The nanobody covered a patch on the signal recognition particle 19 kDa protein of a Candidatus Bathyarchaeota archaeon, where two loops lie beside helical segments and lysines are interspersed with hydrophobic side chains.

Target sequence: MRSLCKVFTVKLPGKAIVWLVYLDANLPRRLGRKVPKSLAIEAPTLSELTEACKRLKLEFQLREDARYPRIWWGRRGYIIVDKFASKSKLLKTLALEIRRLRNEKAEYGRR

Starting nanobody: EVQLVESGGGVVQPGGSLRLSCVASRIISKDSLNAWYRQTPGNQRDWLATIMPGLPDDYADSVKGRFTVSRDNAKNTVYLQMNSLRPEDTALYYCRDFSNNYWGQGTLVTVSS

Predicted starting complex, target first:
């Protein structure tokens, strides 16, 4: 008997799943962006997302190779993080931290 | 060493109020996240409320309108004001300060008639 694979639409209790595409300024909301474009990140990377988590002292699990279903050719990966806010504000917090990270790198690069 | 201490828990009737306090042994950064959680036996800690630097404070749907989170940086203390308490609010309550990545030991709230 072959076991049927269930569709993974169920939210993990106490956790939030954060796809990299959720933060991508170059995507419209219909293709996966879940923060306002004004807060979103141009060409975000998983390295930046995980660095933001470390700076915020968040425990996380990384899934590097997963493809977001709507945009299989796009940016890959997601994290699983303990919930610390509503999904919307959690995503905004991560986006803001990536912006801080980028601003610090730009200042360092102008030495 | 003890990093965070919750207090203010106790027994209260439904509809009552309690104010929980969380005192940090180190200075709480005004730029850090501070959050409250609760836990019942056999379950994961449930997120309740967070002080969000740069964004409005945030609340889980189950407590929105009844609970208010606040911070007094001069006293190095985070508060959770709990109003209109219900029996399902009975739990062990924890605070977390993200600048120091510490959890408190918890304070028990019991809501029963």
């Amino acid at each position: 008997m072959r076991s049927l694979c269930k569709v993974f639409t169920v939210k993990l209790p106490g956790k939030a799943i954060v796809w990299l595409v959720y933060l991508d300024a170059n995507l419209p909301r219909r293709l996966g962006r879940k923060v306002p474009k004004s807060l979103a990140i141009e060409a975000p990377t998983l390295s930046e997302l995980t660095e933001a988590c470390k700076r915020l002292k968040l425990e996380f699990q990384l899934r590097e190779d997963a493809r977001y279903p709507r945009i299989w050719w796009g940016r890959r990966g997601y994290i699983i993080v303990d919930k610390f806010a509503s999904k919307s504000k959690l995503l905004k917090t991560l986006a803001l931290e990536i912006r801080r990270l980028r601003n610090e790198k730009a200042e360092y690069g102008r030495r | 060493e003890v990093q965070l201490v919750e207090s203010g828990g106790g027994v209260v009737q439904p509809g009552g109020s309690l104010r929980l306090s969380c005192v940090a042994s180190r200075i709480i950064s005004k730029d850090s996240l501070n959050a409250w959680y609760r836990q019942t036996p056999g379950n994961q800690r449930d997120w309740l409320a967070t002080i969000m630097p740069g964004l409005p404070d945030d609340y889980a749907d189950s407590v929105k309108g009844r609970f208010t989170v606040s911070r007094d940086n001069a006293k190095n203390t985070v508060y959770l004001q709990m109003n209109s308490l219900r029996p399902e609010d009975t739990a062990l309550y924890y605070c977390r300060d993200f600048s120091n990545n510490y959890w408190g030991q918890g304070t028990l709230v019991t809501v029963s008639s």

Residues are numbered sequentially along each chain, not by an antibody scheme. All structures were computed, and each mutation's effect was inferred from the predicted interface rather than measured.

At the start, the nanobody's framework residues Y37 and W47, with T50 and D58 of CDR2, hydrogen-bonded to the backbone of the target's K83–S86 loop. Binder L33, W47 and F98 surrounded target F84. CDR2 also met the target's helical K89, K92 and L96, while CDR3 reached target K57 and L58.

Introducing D58E was predicted to lower binding sharply. The aspartate had hydrogen-bonded to the backbone and side chain of target S86 and formed a salt bridge with target K89; with glutamate, the complex could not be placed reliably. The charge was unchanged, so the extra methylene probably spoiled a short-range fit.

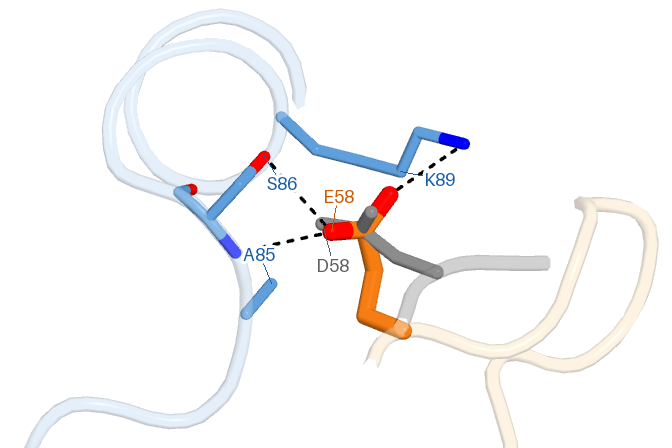
D58E beside target A85, S86 and K89, with the old side chain gray, the new one orange and target residues blue. Dashes in these pictures mark polar contacts in a single prediction; the discussion ignores those that don't recur across predictions.

Our calculations indicated that P56G, in CDR2, favored complex formation. Glycine gave up proline's side-chain contact with target K89 but kept the backbone hydrogen bond, and binder L55 gained its own backbone bond to that lysine. A more flexible loop may have settled better around K89, even though binder D58 lost its salt bridge. This variant became the parent sequence.

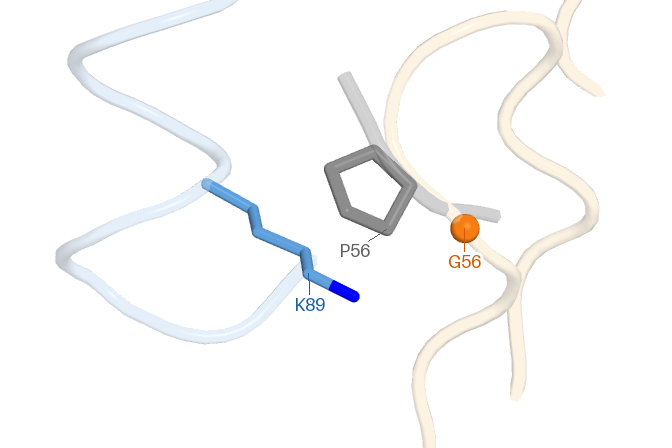
P56G next to target K89.

Against the target, L55W with D58T made for a much worse predicted binder. L55 had rested against target K92 and L96, and D58 had held target S86, but the variant had no dependable docking arrangement. A bulky indole or a branched threonine could each have disturbed the fit, and their effects could not be separated.

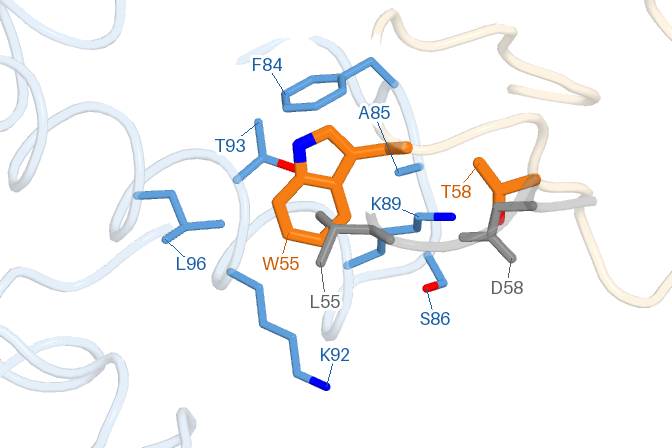
L55W and D58T with target F84, A85, S86, K89, K92, T93 and L96.

Logged L33V, in CDR1. Predicted affinity for the target: greatly worsened. Leucine had touched the ring of target F84, whereas valine left the binding mode uncertain. Valine is also hydrophobic, so its shorter reach or its branching near the backbone was the likelier problem.

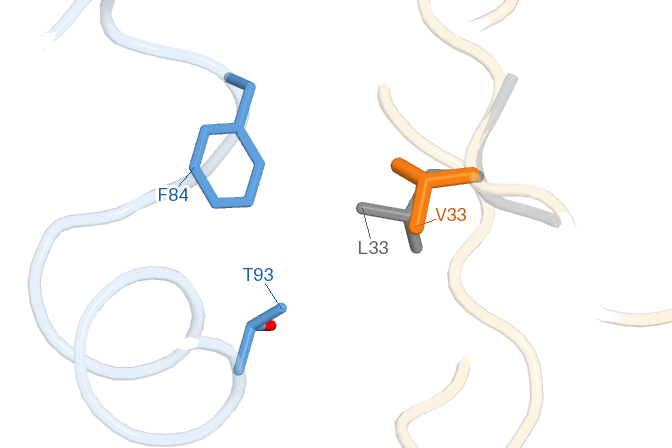
L33V near target F84 and T93.

On the matter of S99F, modelled binding was essentially unaffected. Serine and phenylalanine alike only grazed target K57, so the ring apparently found little to bury itself against at this CDR3 position. The parent sequence was retained.

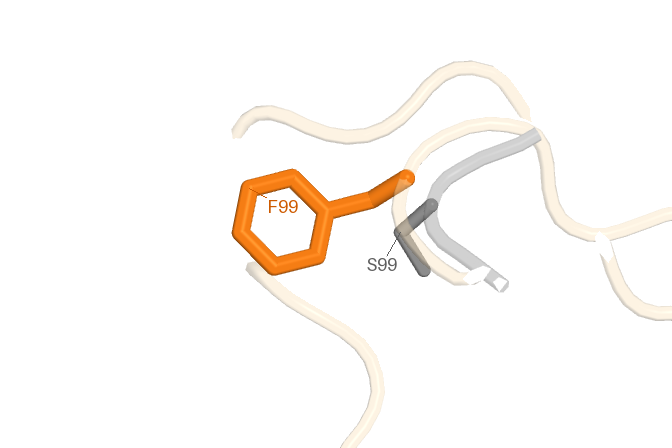
S99F, with no target residue close enough to be drawn.

Introducing D58S and S99G together left predicted binding about the same. S58 preserved the hydrogen bonds to target S86 and touched target A85 in place of K89, while G99 lost a marginal contact with target K57. This suggested that position 58 could do without a negative charge if it still engaged S86. Neither mutation was kept.

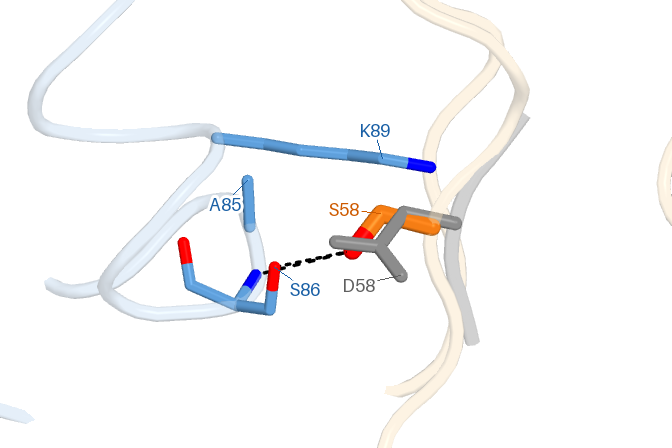
D58S beside target A85, S86 and K89.

Our calculations indicated that D58N strongly disfavored complex formation. No credible pose replaced the one in which aspartate bonded to target S86. Asparagine is similar in size but swaps an accepting oxygen for a donating amide group, which may have mismatched that site. The contacts did not settle why serine had been tolerated and asparagine was not.

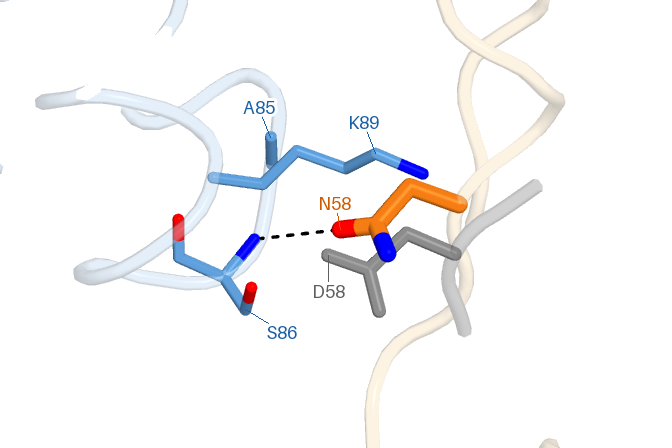
D58N beside target A85, S86 and K89.

Pairing D58G with R96K made for a far weaker binder in the model, and its placement became uncertain. Glycine removed the side chain that bonded to target S86, and lysine replaced the CDR3 arginine that bonded to the backbone of target K57. Either change could have been responsible.

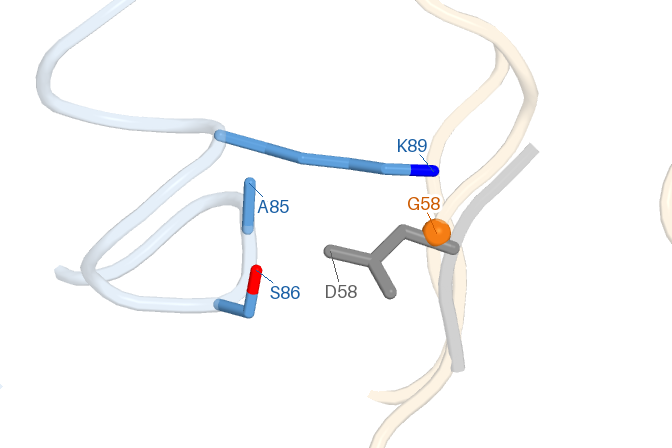
D58G beside target A85, S86 and K89.

Logged F98T. Computed affinity: much reduced. The phenylalanine had lain against target L58 and F84, linking the two loops, whereas threonine merely brushed target L56, K57 and L58. Binder R96 and N101 lost target K57, and G56 lost its bond to target K89, although L55 picked up target T93. The ring seemed to brace the wider interface.

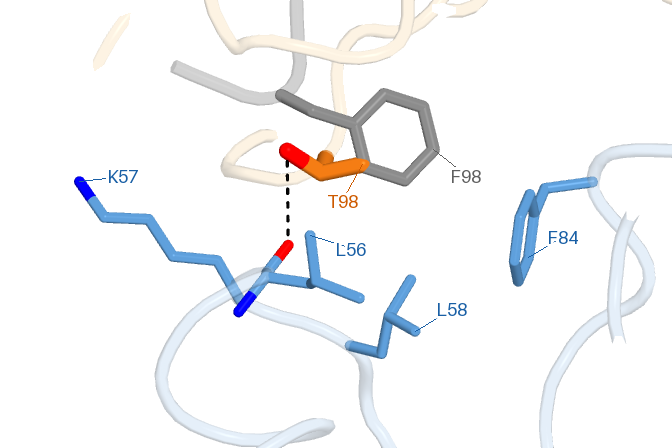
F98T among target L56, K57, L58 and F84.

With N101Y, predicted binding improved. Asparagine had touched only target K57, while tyrosine spread across K57, L58 and E59. A broad aromatic face suits the aliphatic portions of such side chains, and this added coverage probably explained the gain. The mutation joined P56G in the parent sequence.

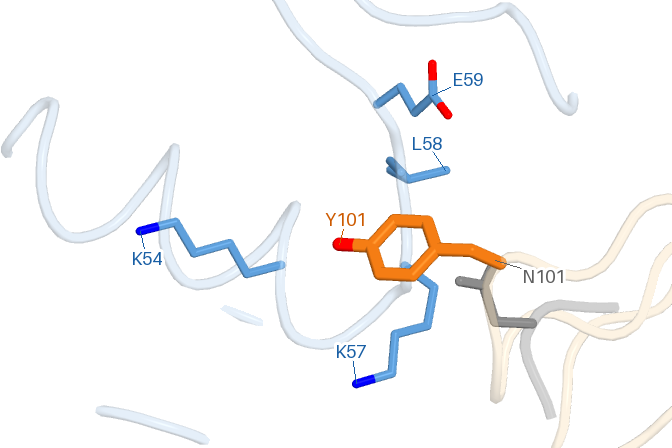
N101Y with target K54, K57, L58 and E59.

Introducing T50R was expected to lower binding drastically. Threonine had hydrogen-bonded to the backbone of target F84, but arginine yielded no trustworthy complex. A long, charged side chain was probably hard to accommodate so close to that loop.

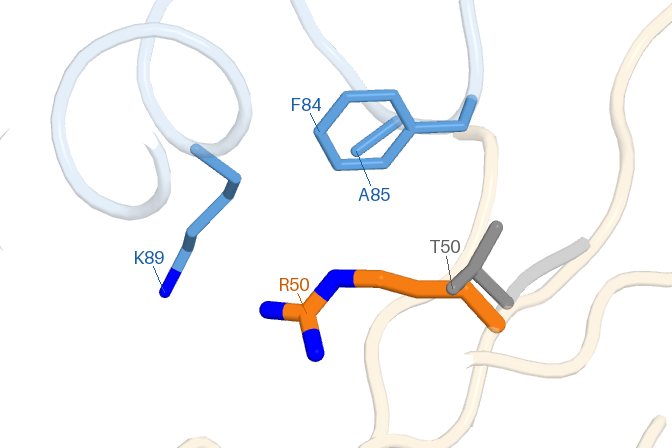
T50R near target F84, A85 and K89.

Our calculations indicated that Y101S disfavored complex formation. Serine made no lasting contact where tyrosine had covered target K57, L58 and E59, supporting the idea that this position benefited from a large side chain.

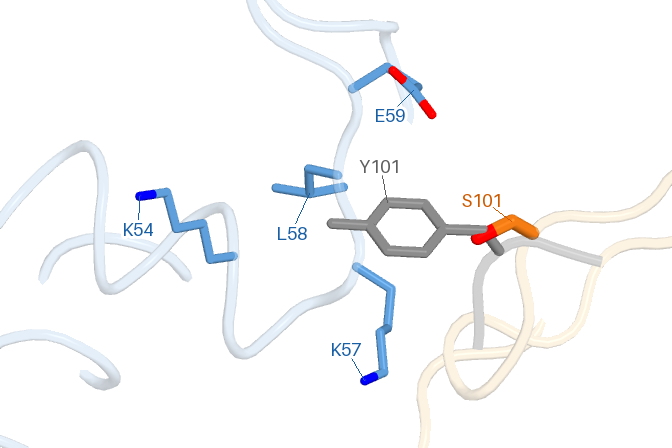
Y101S with target K54, K57, L58 and E59.

Against the target, L33T with L55D made for a considerably poorer predicted binder. T33 no longer reached target F84. D55 kept the backbone bond to target K89 but lost leucine's contacts with K92, T93 and L96, and binder M52 came away from target A85. Both mutations removed hydrophobic contact, so neither could be blamed alone.

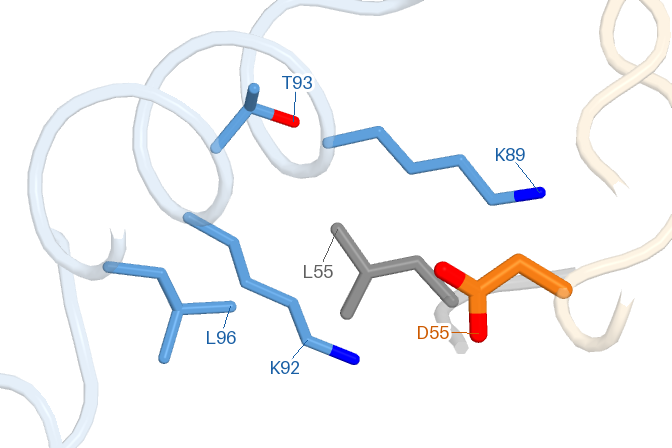
L55D facing target K89, K92, T93 and L96.

Logged M52L with N100T. Predicted affinity: improved. L52 stayed against target K89 without methionine's contact to A85, and binder T100 skimmed target K57 just as asparagine had. The contacts did not explain the gain or show which mutation supplied it. Both entered the parent sequence.

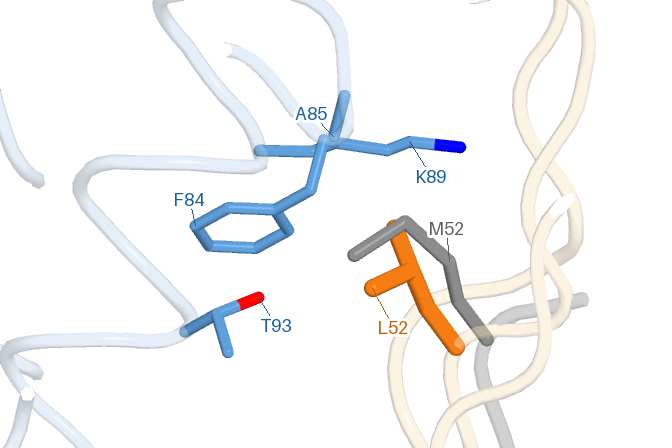
M52L near target F84, A85, K89 and T93.

As for L33K, computed binding was largely unchanged. Lysine traded the contact with target F84 for contacts with target L56 and T93, while approaching the like charge of target R100. Its long aliphatic stem may have provided reach that valine and threonine lacked. The parent sequence kept leucine.

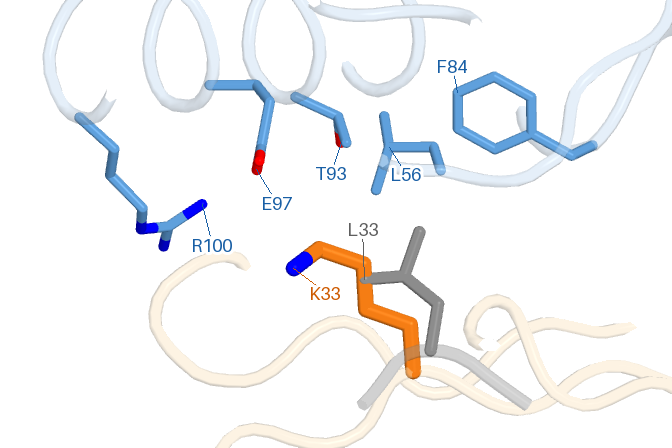
L33K among target L56, F84, T93, E97 and R100.

Introducing T50D lowered predicted binding substantially. In place of threonine's bond to the backbone of target F84, aspartate hydrogen-bonded to target S86, touched A85 and formed a salt bridge with K89. The pose shifted, however: binder L33 moved from F84 to K89, Y37 switched its backbone partner from K83 to F84, and W47 lost its bond to F84. The new polar contacts apparently did not repay that rearrangement.

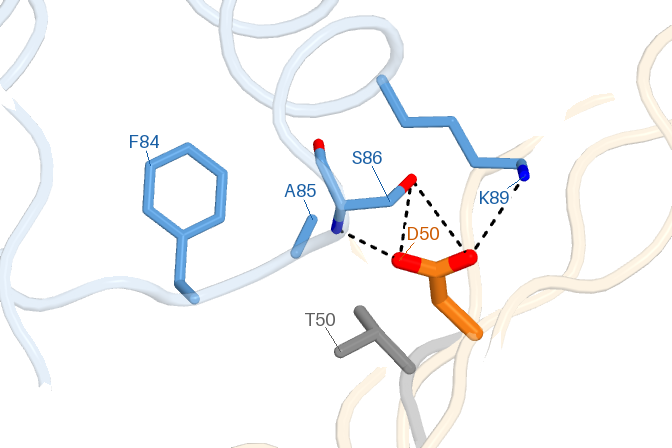
T50D with target F84, A85, S86 and K89.

Our calculations indicated that T50R, now in the updated parent sequence, again strongly disfavored complex formation. This time a pose emerged, with arginine touching target F84 but lacking threonine's hydrogen bond. Although binder D58 gained contact with target S86, L55 lost target T93 and L96, and G56 lost its bond to K89. The extra bulk may have pried CDR2 off the helix.

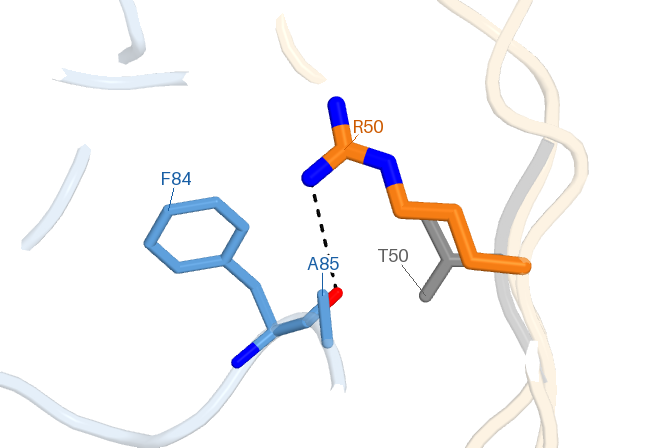
T50R next to target F84 and A85.

L52Y made for a worse binder in the prediction. Tyrosine still touched target K89, but binder L55 lost its backbone bond to that lysine and its contacts with target K92 and T93. The rigid ring probably displaced the neighboring loop in a way that leucine and methionine had not.

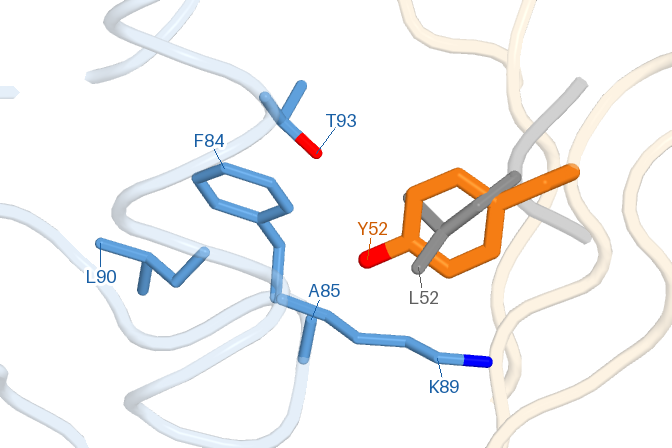
L52Y among target F84, A85, K89, L90 and T93.

Logged T50E. Modelled affinity: severely worsened. The arrangement in which threonine bonded to the backbone of target F84 gave way to no well-defined complex. With both positive and negative replacements faring badly, this site appeared to suit a small, neutral side chain.

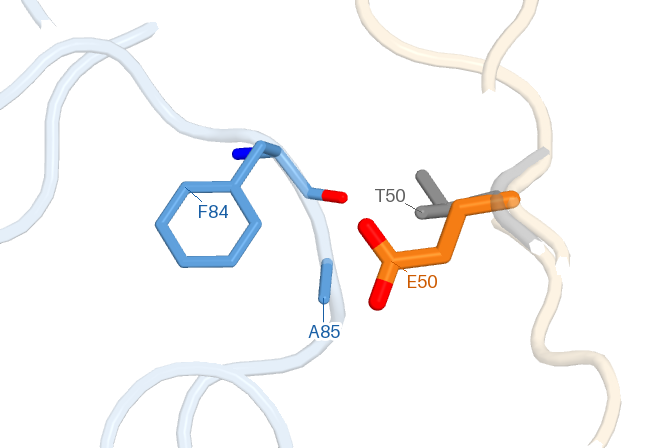
T50E laid onto the parent sequence's pose, near target F84 and A85.

The best design carried M52L, P56G, N100T and N101Y. It had a confidently modelled interface and was predicted to bind far better than the starting nanobody.

Final sequence: EVQLVESGGGVVQPGGSLRLSCVASRIISKDSLNAWYRQTPGNQRDWLATILPGLGDDYADSVKGRFTVSRDNAKNTVYLQMNSLRPEDTALYYCRDFSTYYWGQGTLVTVSS

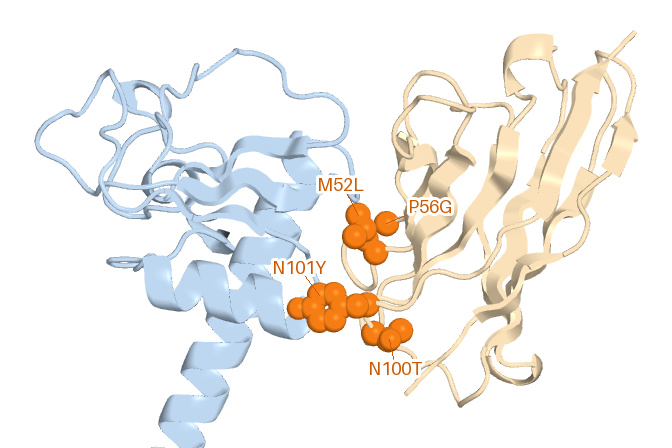
The whole final complex, with the target pale blue, the binder pale orange and the side chains that differ from the start as orange spheres.

Overall, the predictions favored a close fit to the target's K83–S86 loop, with threonine at binder position 50 and aspartate at 58, where serine also appeared tolerable. Y37 and W47 bonded to this loop too, though neither was varied. Around target F84, the preference was for an aromatic ring at binder 98 and a side chain with at least leucine's reach at 33. Along the target's helix, the favored CDR2 had an aliphatic residue at 52, leucine at 55 and glycine at 56, with its backbone bonding to target K89. The target's K57–E59 loop was best covered by tyrosine at binder 101, alongside the backbone bond from R96, while position 99 mattered little.

The predictions argued against charged residues at binder 50, glutamate or asparagine at 58, tyrosine at 52, and the short side chains tried at 33, 98 and 101. On this lysine-rich surface, shape and backbone hydrogen bonding appeared to count for more than salt bridges.